Recognition of a Bursaphelenchus globin domain-containing protein by a minibinder

Target, a globin domain-containing protein from Bursaphelenchus: MANREILLKSLEFMPLTREGEKQGVEIYKYSFNHLPAMMPFYHLAEGFTGDSAITSDRFQKLGYKLSLAVHLMANIADQPDTLKAYAREQVLRHISRKVSPRLFRSFFDVLTDWMATKTEITAEMRKEWANLADIYSNEAVSYADELGLVFEENGPPKGA

Starting binder: MPPVREVEVTLADRENPSQEVKIPIRLPVDKDDPDDLRILREFFRMLKRFARHRFKVSGVIVKRIRLRRLR

Backbone model:
């Protein structure tokens, strides 16, 4: 179980406001630059870069939803069964893109690295995000296995 | 410091309403601010969608919403 108060404190720099919505798109920019394995699942135009995400209507909307997701996970971090329910729903939301649940875990490392470029992220904050990430990602992998899903490891999705 | 509010949403199983889960969401909510209401509506949609995995049933209802000012 992760510490809710520590996680919420780490997110104070990106409140859920119009300005905070802009932070979500920066997470996508940073993720594409530092976890490029996630890019093929978005079926991007040739030459699309992390900088392209900043001005993309698509990624502005995705960034808003990502900001909501990050705040939601922090708010329910002390309810493992609720966090696991959220993880199961995310597997279903990504089923058509065949995104590997292992990328879910890597995303949390990229997220905390990005947060550290914006605000002080203490060792305790990193530990709590890792605790949350383990619970979330282990459940996502377990549920994907339960559903019999097949994924492309770190590569472009086929036929999607 | 801007006010900090906590919205506690009580979700229940439609077929067994005594089974409840309470989800506190901390955000700057002003009920008269359209942006705050939009954010809150998005959270409600998200909560109802994934809560089905928590109850293992086909339906979930919002039983109660409480708003509390923290600062």
């Amino acid at each position: 179980m992760a510490n809710r108060e520590i996680l919420l404190k780490s997110l104070e720099f990106m409140p859920l406001t119009r300005e905070g919505e802009k932070q979500g798109v920066e997470i996508y920019k940073y993720s594409f630059n530092h976890l490029p394995a996630m890019m093929p699942f978005y079926h991007l135009a040739e030459g699309f870069t992390g900088d392209s995400a900043i001005t993309s209507d698509r990624f502005q909307k995705l960034g808003y939803k990502l900001s909501l997701a990050v705040h939601l996970m922090a708010n329910i971090a002390d309810q493992p069964d609720t966090l696991k329910a959220y993880a199961r729903e995310q597997v279903l939301r990504h089923i058509s893109r065949k995104v590997s649940p292992r990328l879910f875990r890597s995303f949390f490392d990229v997220l905390t690295d990005w947060m550290a470029t914006k605000t002080e992220i203490t060792a305790e904050m990193r530990k709590e995000w890792a605790n949350l990430a383990d619970i979330y990602s282990n459940e996502a992998v377990s549920y994907a296995d339960e559903l019999g899903l097949v994924f492309e490891e770190n590569g472009p999705p086929k036929g999607a | 410091m801007p006010p900090v509010r906590e919205v506690e949403v009580t979700l229940a199983d439609r077929e067994n309403p005594s089974q409840e889960v309470k989800i506190p969401i901390r955000l700057p909510v002003d009920k008269d601010d359209p942006d705050d209401l939009r954010i809150l509506r998005e959270f409600f949609r998200m909560l109802k969608r994934f809560a089905r995995h928590r109850f293992k049933v086909s339906g979930v209802i919002v039983k109660r919403i409480r708003l509390r000012r923290l600062r």

All structures and binding outcomes here are computed predictions, not measurements.

1. The first variant is K31P+M46Q+S58D. In the binder's helix, Met46 packs against target Leu68, Ala69 and Leu72, while loop residues Lys31 and Ser58 make no steady contact. The calculation disfavors the variant. Gln46 only grazes that patch, and a polar amide probably suits it less well than methionine.

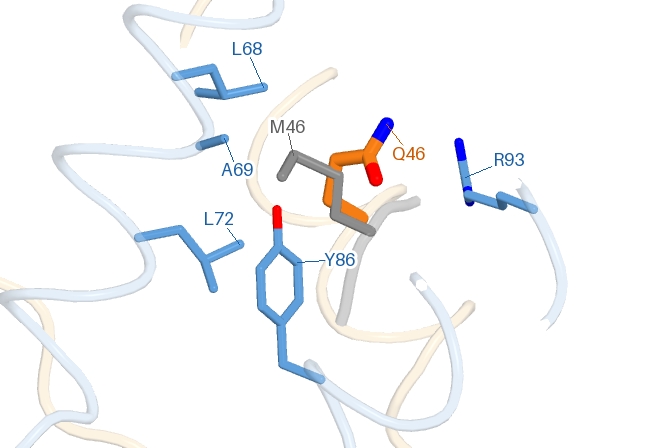
M46Q near target Leu68, Ala69 and Leu72, with the old side chain gray, the new one orange and target residues blue. In every panel, a dashed line is a polar contact in that particular model; the text goes by what most predictions agree on, which may be fewer bonds.

2. In R26Q+E42M, strand residue Arg26 starts out paired with target Glu5, against Leu8 and near the like-charged Arg4; helical Glu42 lies on target Tyr64 and Leu68. The variant ranks lower. Gln26 retains only a backbone hydrogen bond to target Asn75, and Met42 trades Leu68 for Lys65. The lost salt bridge may contribute.

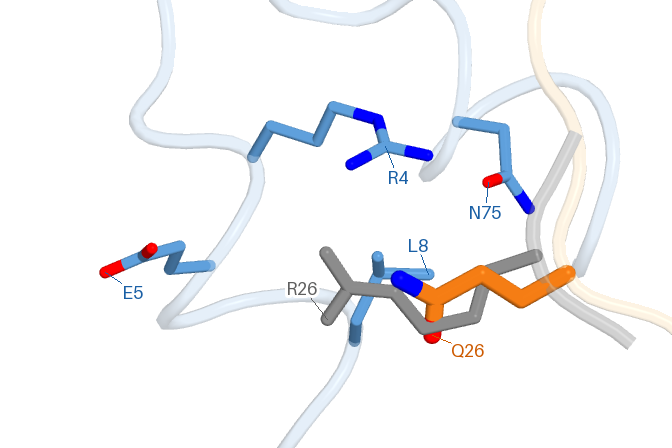
R26Q with target Arg4, Glu5, Leu8 and Asn75.

3. D35L+F43L+R45D alters the helix, where Asp35 touches target Arg18, Phe43 covers target Leu16, Leu68 and Leu72, and Arg45 has no steady partner. The modelled interaction gets stronger, and this becomes the baseline. Among the new residues only Leu43 reaches the target, brushing Leu68. Binder Ile25 and Arg54 gain contacts with target Asn75 and Thr82 respectively, so the binder may settle differently.

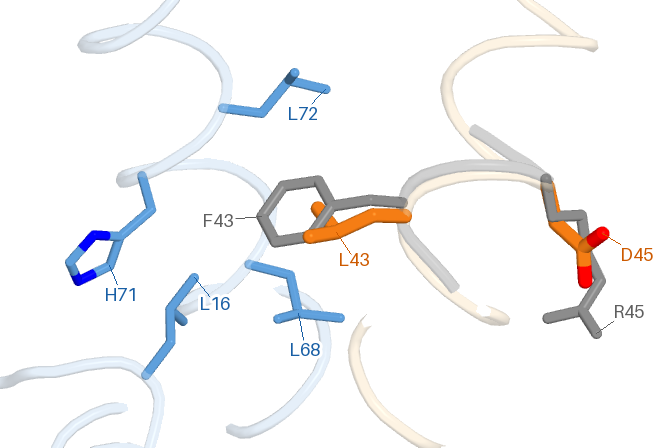
F43L and R45D with target Leu16, Leu68, His71 and Leu72.

4. I25T+H53G replaces Ile25, which rests on target Asn75, and His53, which packs among target Ala85, Arg88, Glu89 and Tyr143 and hydrogen-bonds to Glu89. The variant ranks far lower, and no reliable bound arrangement emerges. Glycine removes the ring and tends to destabilize helices, a plausible cause, though Thr25 may share responsibility.

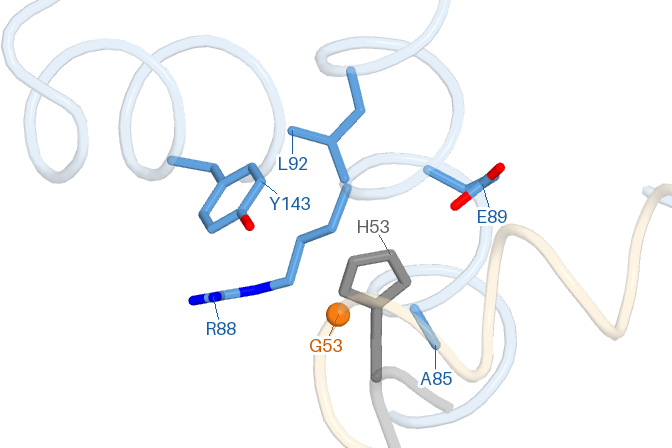
H53G laid onto the earlier design's pose, with target Ala85, Arg88, Glu89 and Tyr143.

5. R52G+H53W changes the same histidine and its neighbor Arg52, which forms a salt bridge with target Glu89. This pair is strongly disfavored by the calculation. Trp53 reaches target Leu92, but neither position now engages Glu89. Losing those polar links, or placing glycine in the helix, could explain the result.

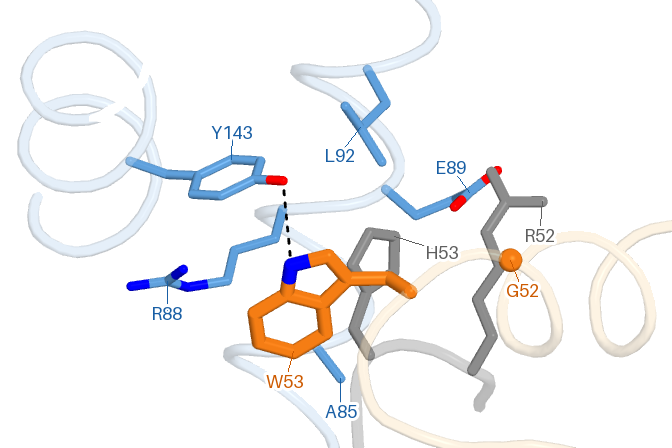
H53W and R52G with target Ala85, Arg88, Glu89, Leu92 and Tyr143.

6. Before I23Y+E42Q, strand residue Ile23 touches target Thr82, and Glu42 pairs with target Lys65 while lying on Leu68. The modelled interaction becomes much weaker. Tyr23 adds target Gln79, but binder Lys22 loses its backbone bond to that residue. Neutral Gln42 meets only target Tyr64, suggesting that the acid's charge is useful.

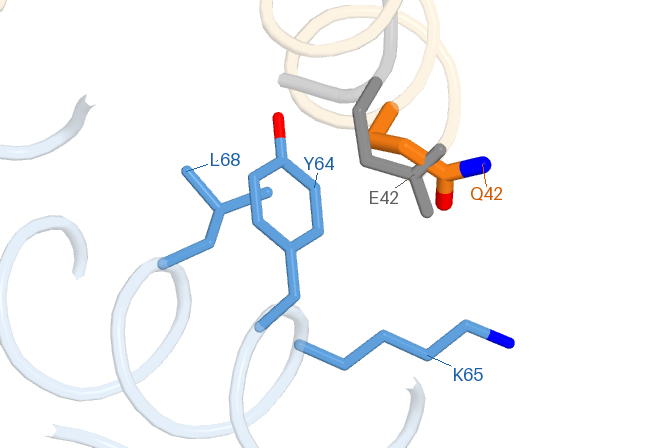
E42Q with target Tyr64, Lys65 and Leu68.

7. R26E+F50Y reverses the charge that pairs with target Glu5 and adds a hydroxyl to Phe50, a helix residue seated among target Leu72, Thr82, Ala85, Tyr86 and Glu89. It ranks far below the baseline. Glu26 pairs with target Arg4, while binder Glu6 loses its own bridge to it, and Tyr50 leaves Thr82. The new salt bridge may merely replace an existing one.

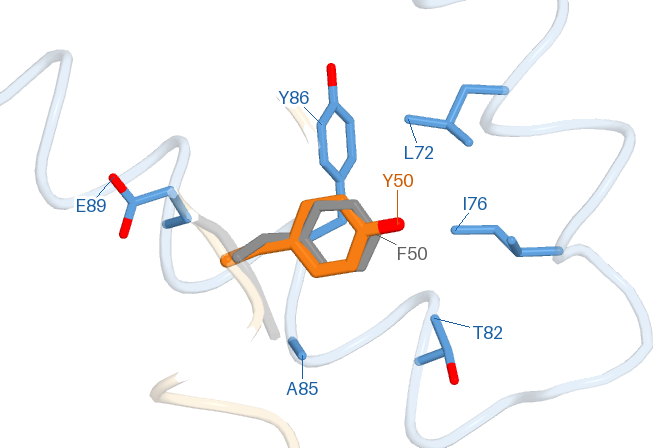
F50Y with target Leu72, Ile76, Thr82, Ala85, Tyr86 and Glu89.

8. I23A+M46F shortens the side chain on target Thr82 and puts a ring in place of the methionine on target Leu68, Ala69 and Leu72. The calculation strongly disfavors it and yields no dependable pose. Lost strand packing and a poorly fitting ring are both possible, but cannot be separated.

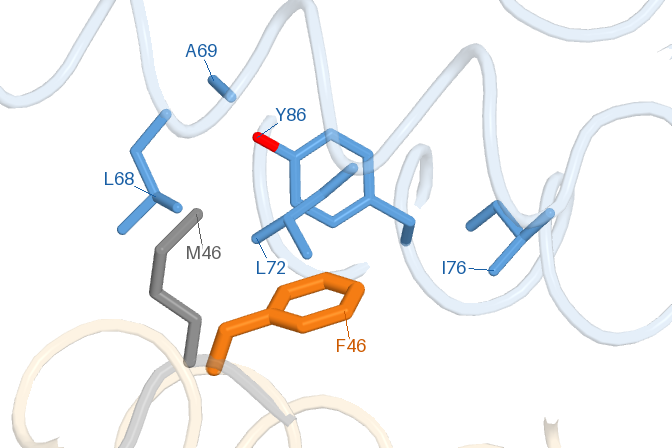
M46F with target Leu68, Ala69, Leu72, Ile76 and Tyr86.

9. V29L+V57A changes loop valines that have no steady target contact. The variant ranks higher and is the new baseline. Neither replacement engages the target, though binder Met1 now meets target Pro15 and Phe50 reaches target Ile76. Any benefit is probably indirect, through the binder's shape.

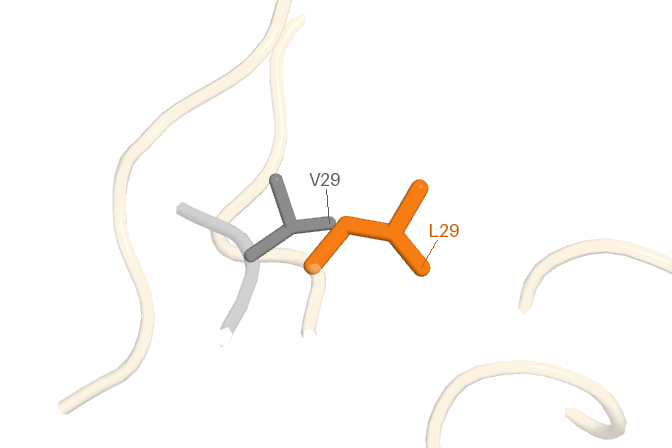
V29L, with no target residue close enough to be drawn.

10. In E6D+R49Q, the outgoing strand residue Glu6 pairs with target Arg4, and helical Arg49 lies near the like-charged target Arg93. The modelled interaction gets weaker. Asp6 keeps the salt bridge and Gln49 hydrogen-bonds to Arg93, so these local contacts do not explain the decline. Elsewhere, packing on target Pro15 and Arg18 is lost.

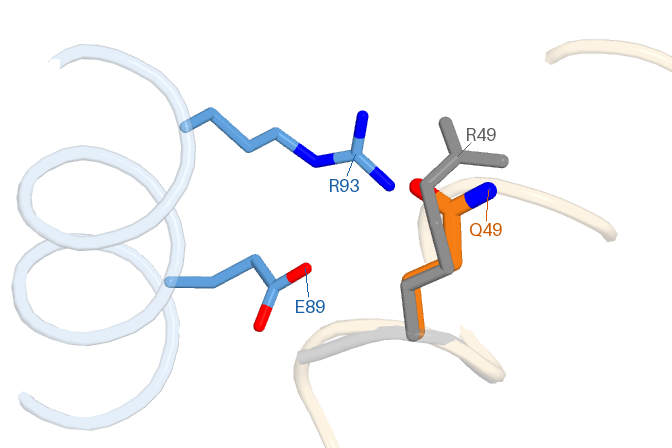
R49Q with target Glu89 and Arg93.

11. E6R+M46Y replaces the acid paired with target Arg4 and the methionine on the target's leucine patch. A much lower rank follows. Tyr46 still touches target Leu68 and Leu72, but Arg6 has no partner, and binder Ile23 and Pro24 lose packing. Repulsion from Arg4 may unsettle the strands.

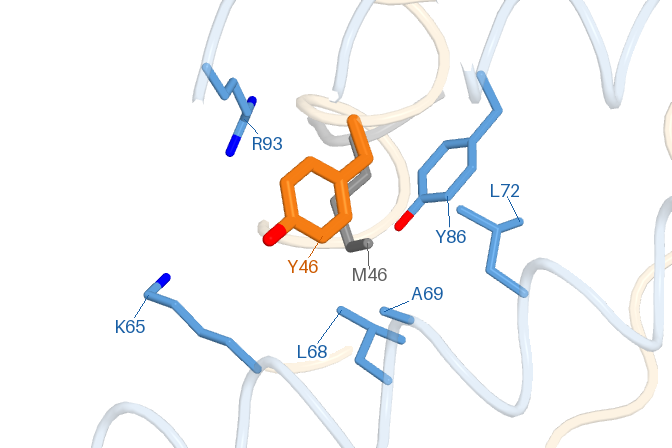
M46Y with target Lys65, Leu68, Ala69 and Leu72.

12. K31P+A51M involves loop Lys31 and helical Ala51, neither in steady contact with the target. The calculation favors this variant, which becomes the baseline. Met51 lightly touches target Thr82, and binder Glu42 gains a hydrogen bond to target Tyr64. Pro31 may stiffen its loop; its presence here suggests it was not the main liability in variant 1.

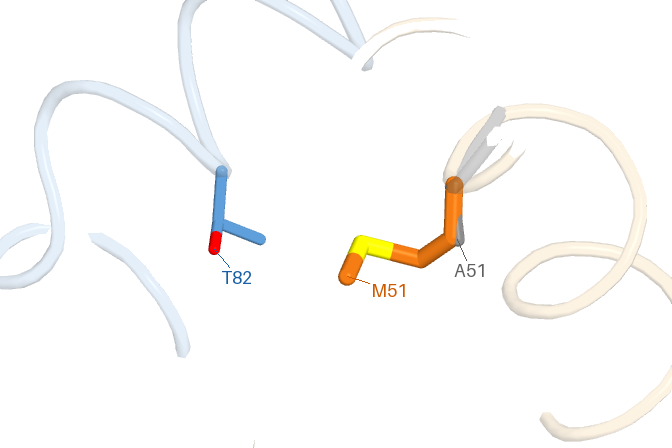
A51M with target Thr82.

13. R26Y+E42R removes the binder's salt-bridge partners for target Glu5 and Lys65. The variant ranks lower. Tyr26 packs on and hydrogen-bonds to target Arg4, whose bridge to binder Glu6 disappears, and Arg42 keeps only target Leu68. As in variants 2, 6 and 7, the original charges appear better matched.

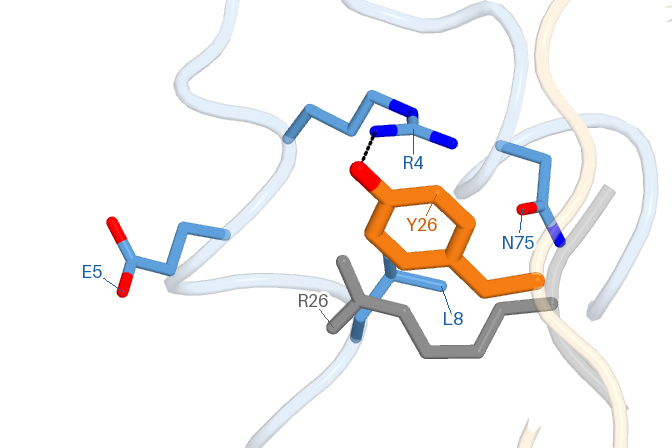
R26Y with target Arg4, Glu5, Leu8 and Asn75.

14. L35F+F50Y changes Leu35, by now resting on target Arg18, and Phe50, whose pocket includes target Ile76 and Thr82. The result is a weaker modelled interaction. Phe35 adds target Thr17, but Tyr50 loses Ile76 and Thr82. Together with variant 7, this suggests that a hydroxyl fits the largely nonpolar pocket poorly.

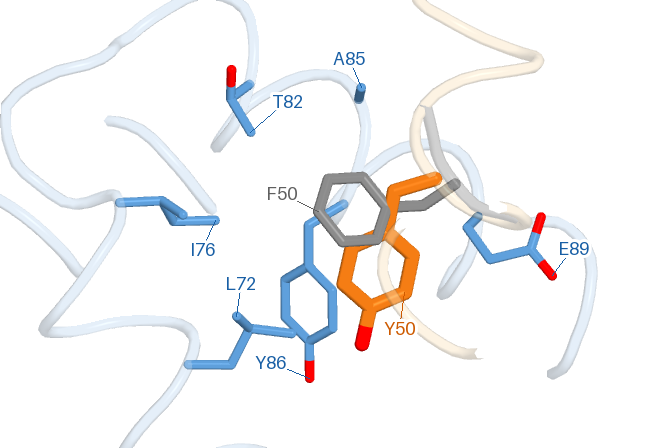
F50Y with target Leu72, Ile76, Thr82, Ala85, Tyr86 and Glu89.

15. M46W+H53W enlarges Met46, on target Leu68 and Leu72, and His53, bonded to target Glu89. The ranking is essentially unchanged, and the baseline stays. Trp46 adds target Lys65 and Ala69; Trp53 adds target Leu92 and keeps the Glu89 bond. Losses at binder Glu42, Leu43 and Phe50 may offset these gains. Bulk alone therefore seems unlikely to explain variants 5, 8 and 11.

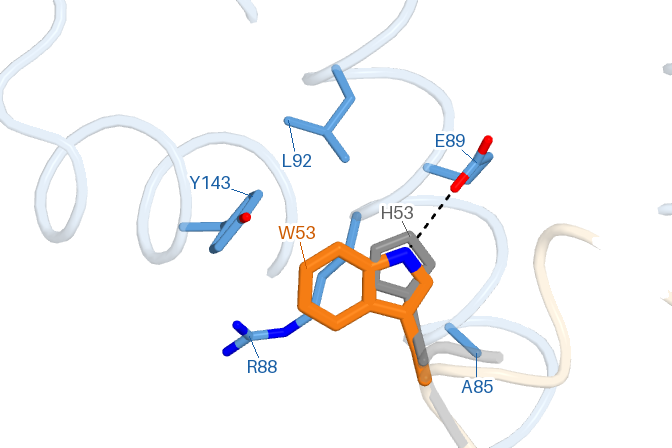
H53W with target Ala85, Arg88, Glu89, Leu92 and Tyr143.

16. E6D+P24S+R49K alters Glu6 and Pro24, both engaging target Arg4, and Arg49, which lies on target Glu89. The calculation finds little difference, so the mutations are not retained. Asp6 keeps the salt bridge, Ser24 the backbone hydrogen bond but not the packing, and Lys49 the Glu89 contact. The tolerance of Asp6 points toward Gln49 as the liability in variant 10.

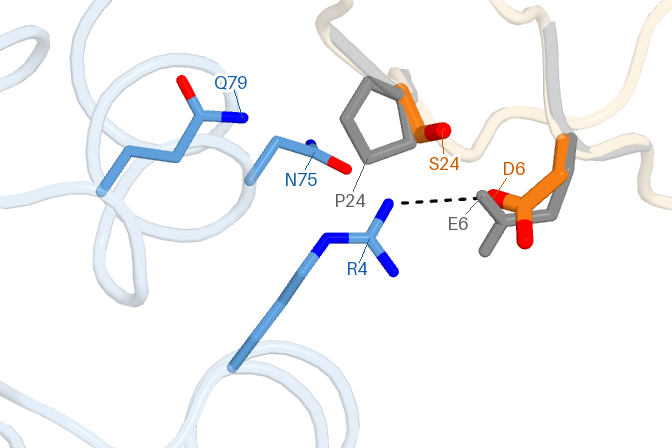
P24S and E6D with target Arg4, Asn75 and Gln79.

17. L35Y+M46L replaces the leucine on target Arg18 and the methionine on target Leu68 and Leu72. It ranks about level with the baseline, which stands. Tyr35 hydrogen-bonds to target Glu21 and the Thr17 backbone, whereas Leu46 reaches only Leu72. Polar gains and packing losses may cancel.

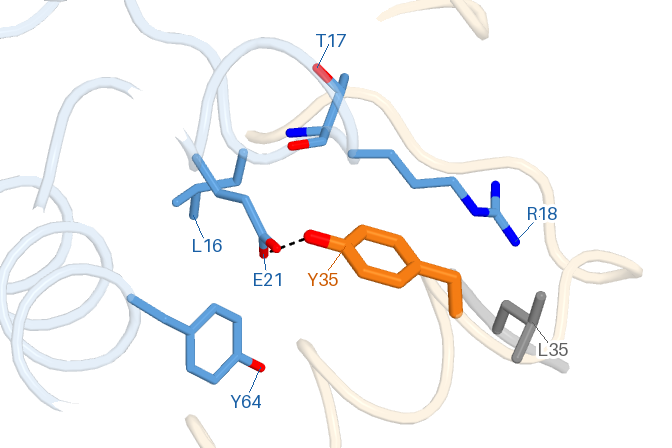
L35Y with target Leu16, Thr17, Arg18, Glu21 and Tyr64.

The best design is variant 12, carrying D35L+F43L+R45D, V29L+V57A and K31P+A51M. It ranks far above the start, with a confidently predicted interface.

Final binder: MPPVREVEVTLADRENPSQEVKIPIRLPLDPDDPLDLRILRELFDMLKRFMRHRFKASGVIVKRIRLRRLR

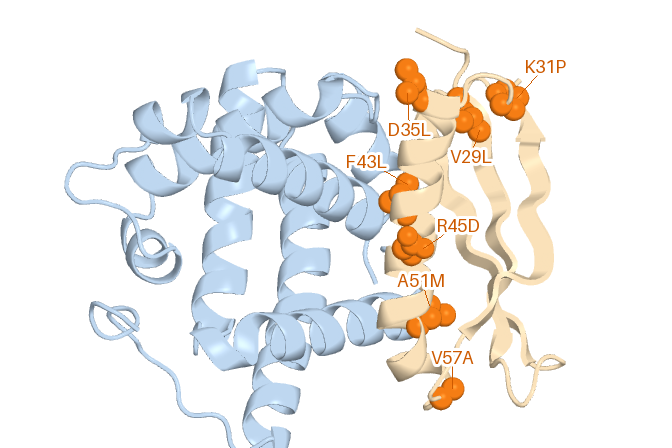
The final complex, with the target pale blue, the binder pale orange and side chains that differ from the start as orange spheres.

Because the mutations came in groups, preferences at single positions are inferences. The predictions favor a helix with phenylalanine at 50, in the pocket around target Leu72, Ile76 and Tyr86, and a hydrophobic residue at 46 over target Leu68 and Leu72. Binder position 53 appears to need a ring that can hydrogen-bond to target Glu89, supported by Arg52. Favored charges are an acid at 6 for target Arg4, arginine at 26 for target Glu5, glutamate at 42 for target Lys65, and a base at 49 beside target Glu89. Binder Lys22, Pro24 and Arg26 supply backbone hydrogen bonds, with Ile23 and Ile25 packing alongside.

The calculations argue against reversing or removing those charges, glycine at 52 or 53, tyrosine at 50, and probably glutamine at 46. Larger side chains with extra contacts bring no reliable predicted gain. The favored variants instead preserve these anchors and adjust the loops and neighboring helix positions.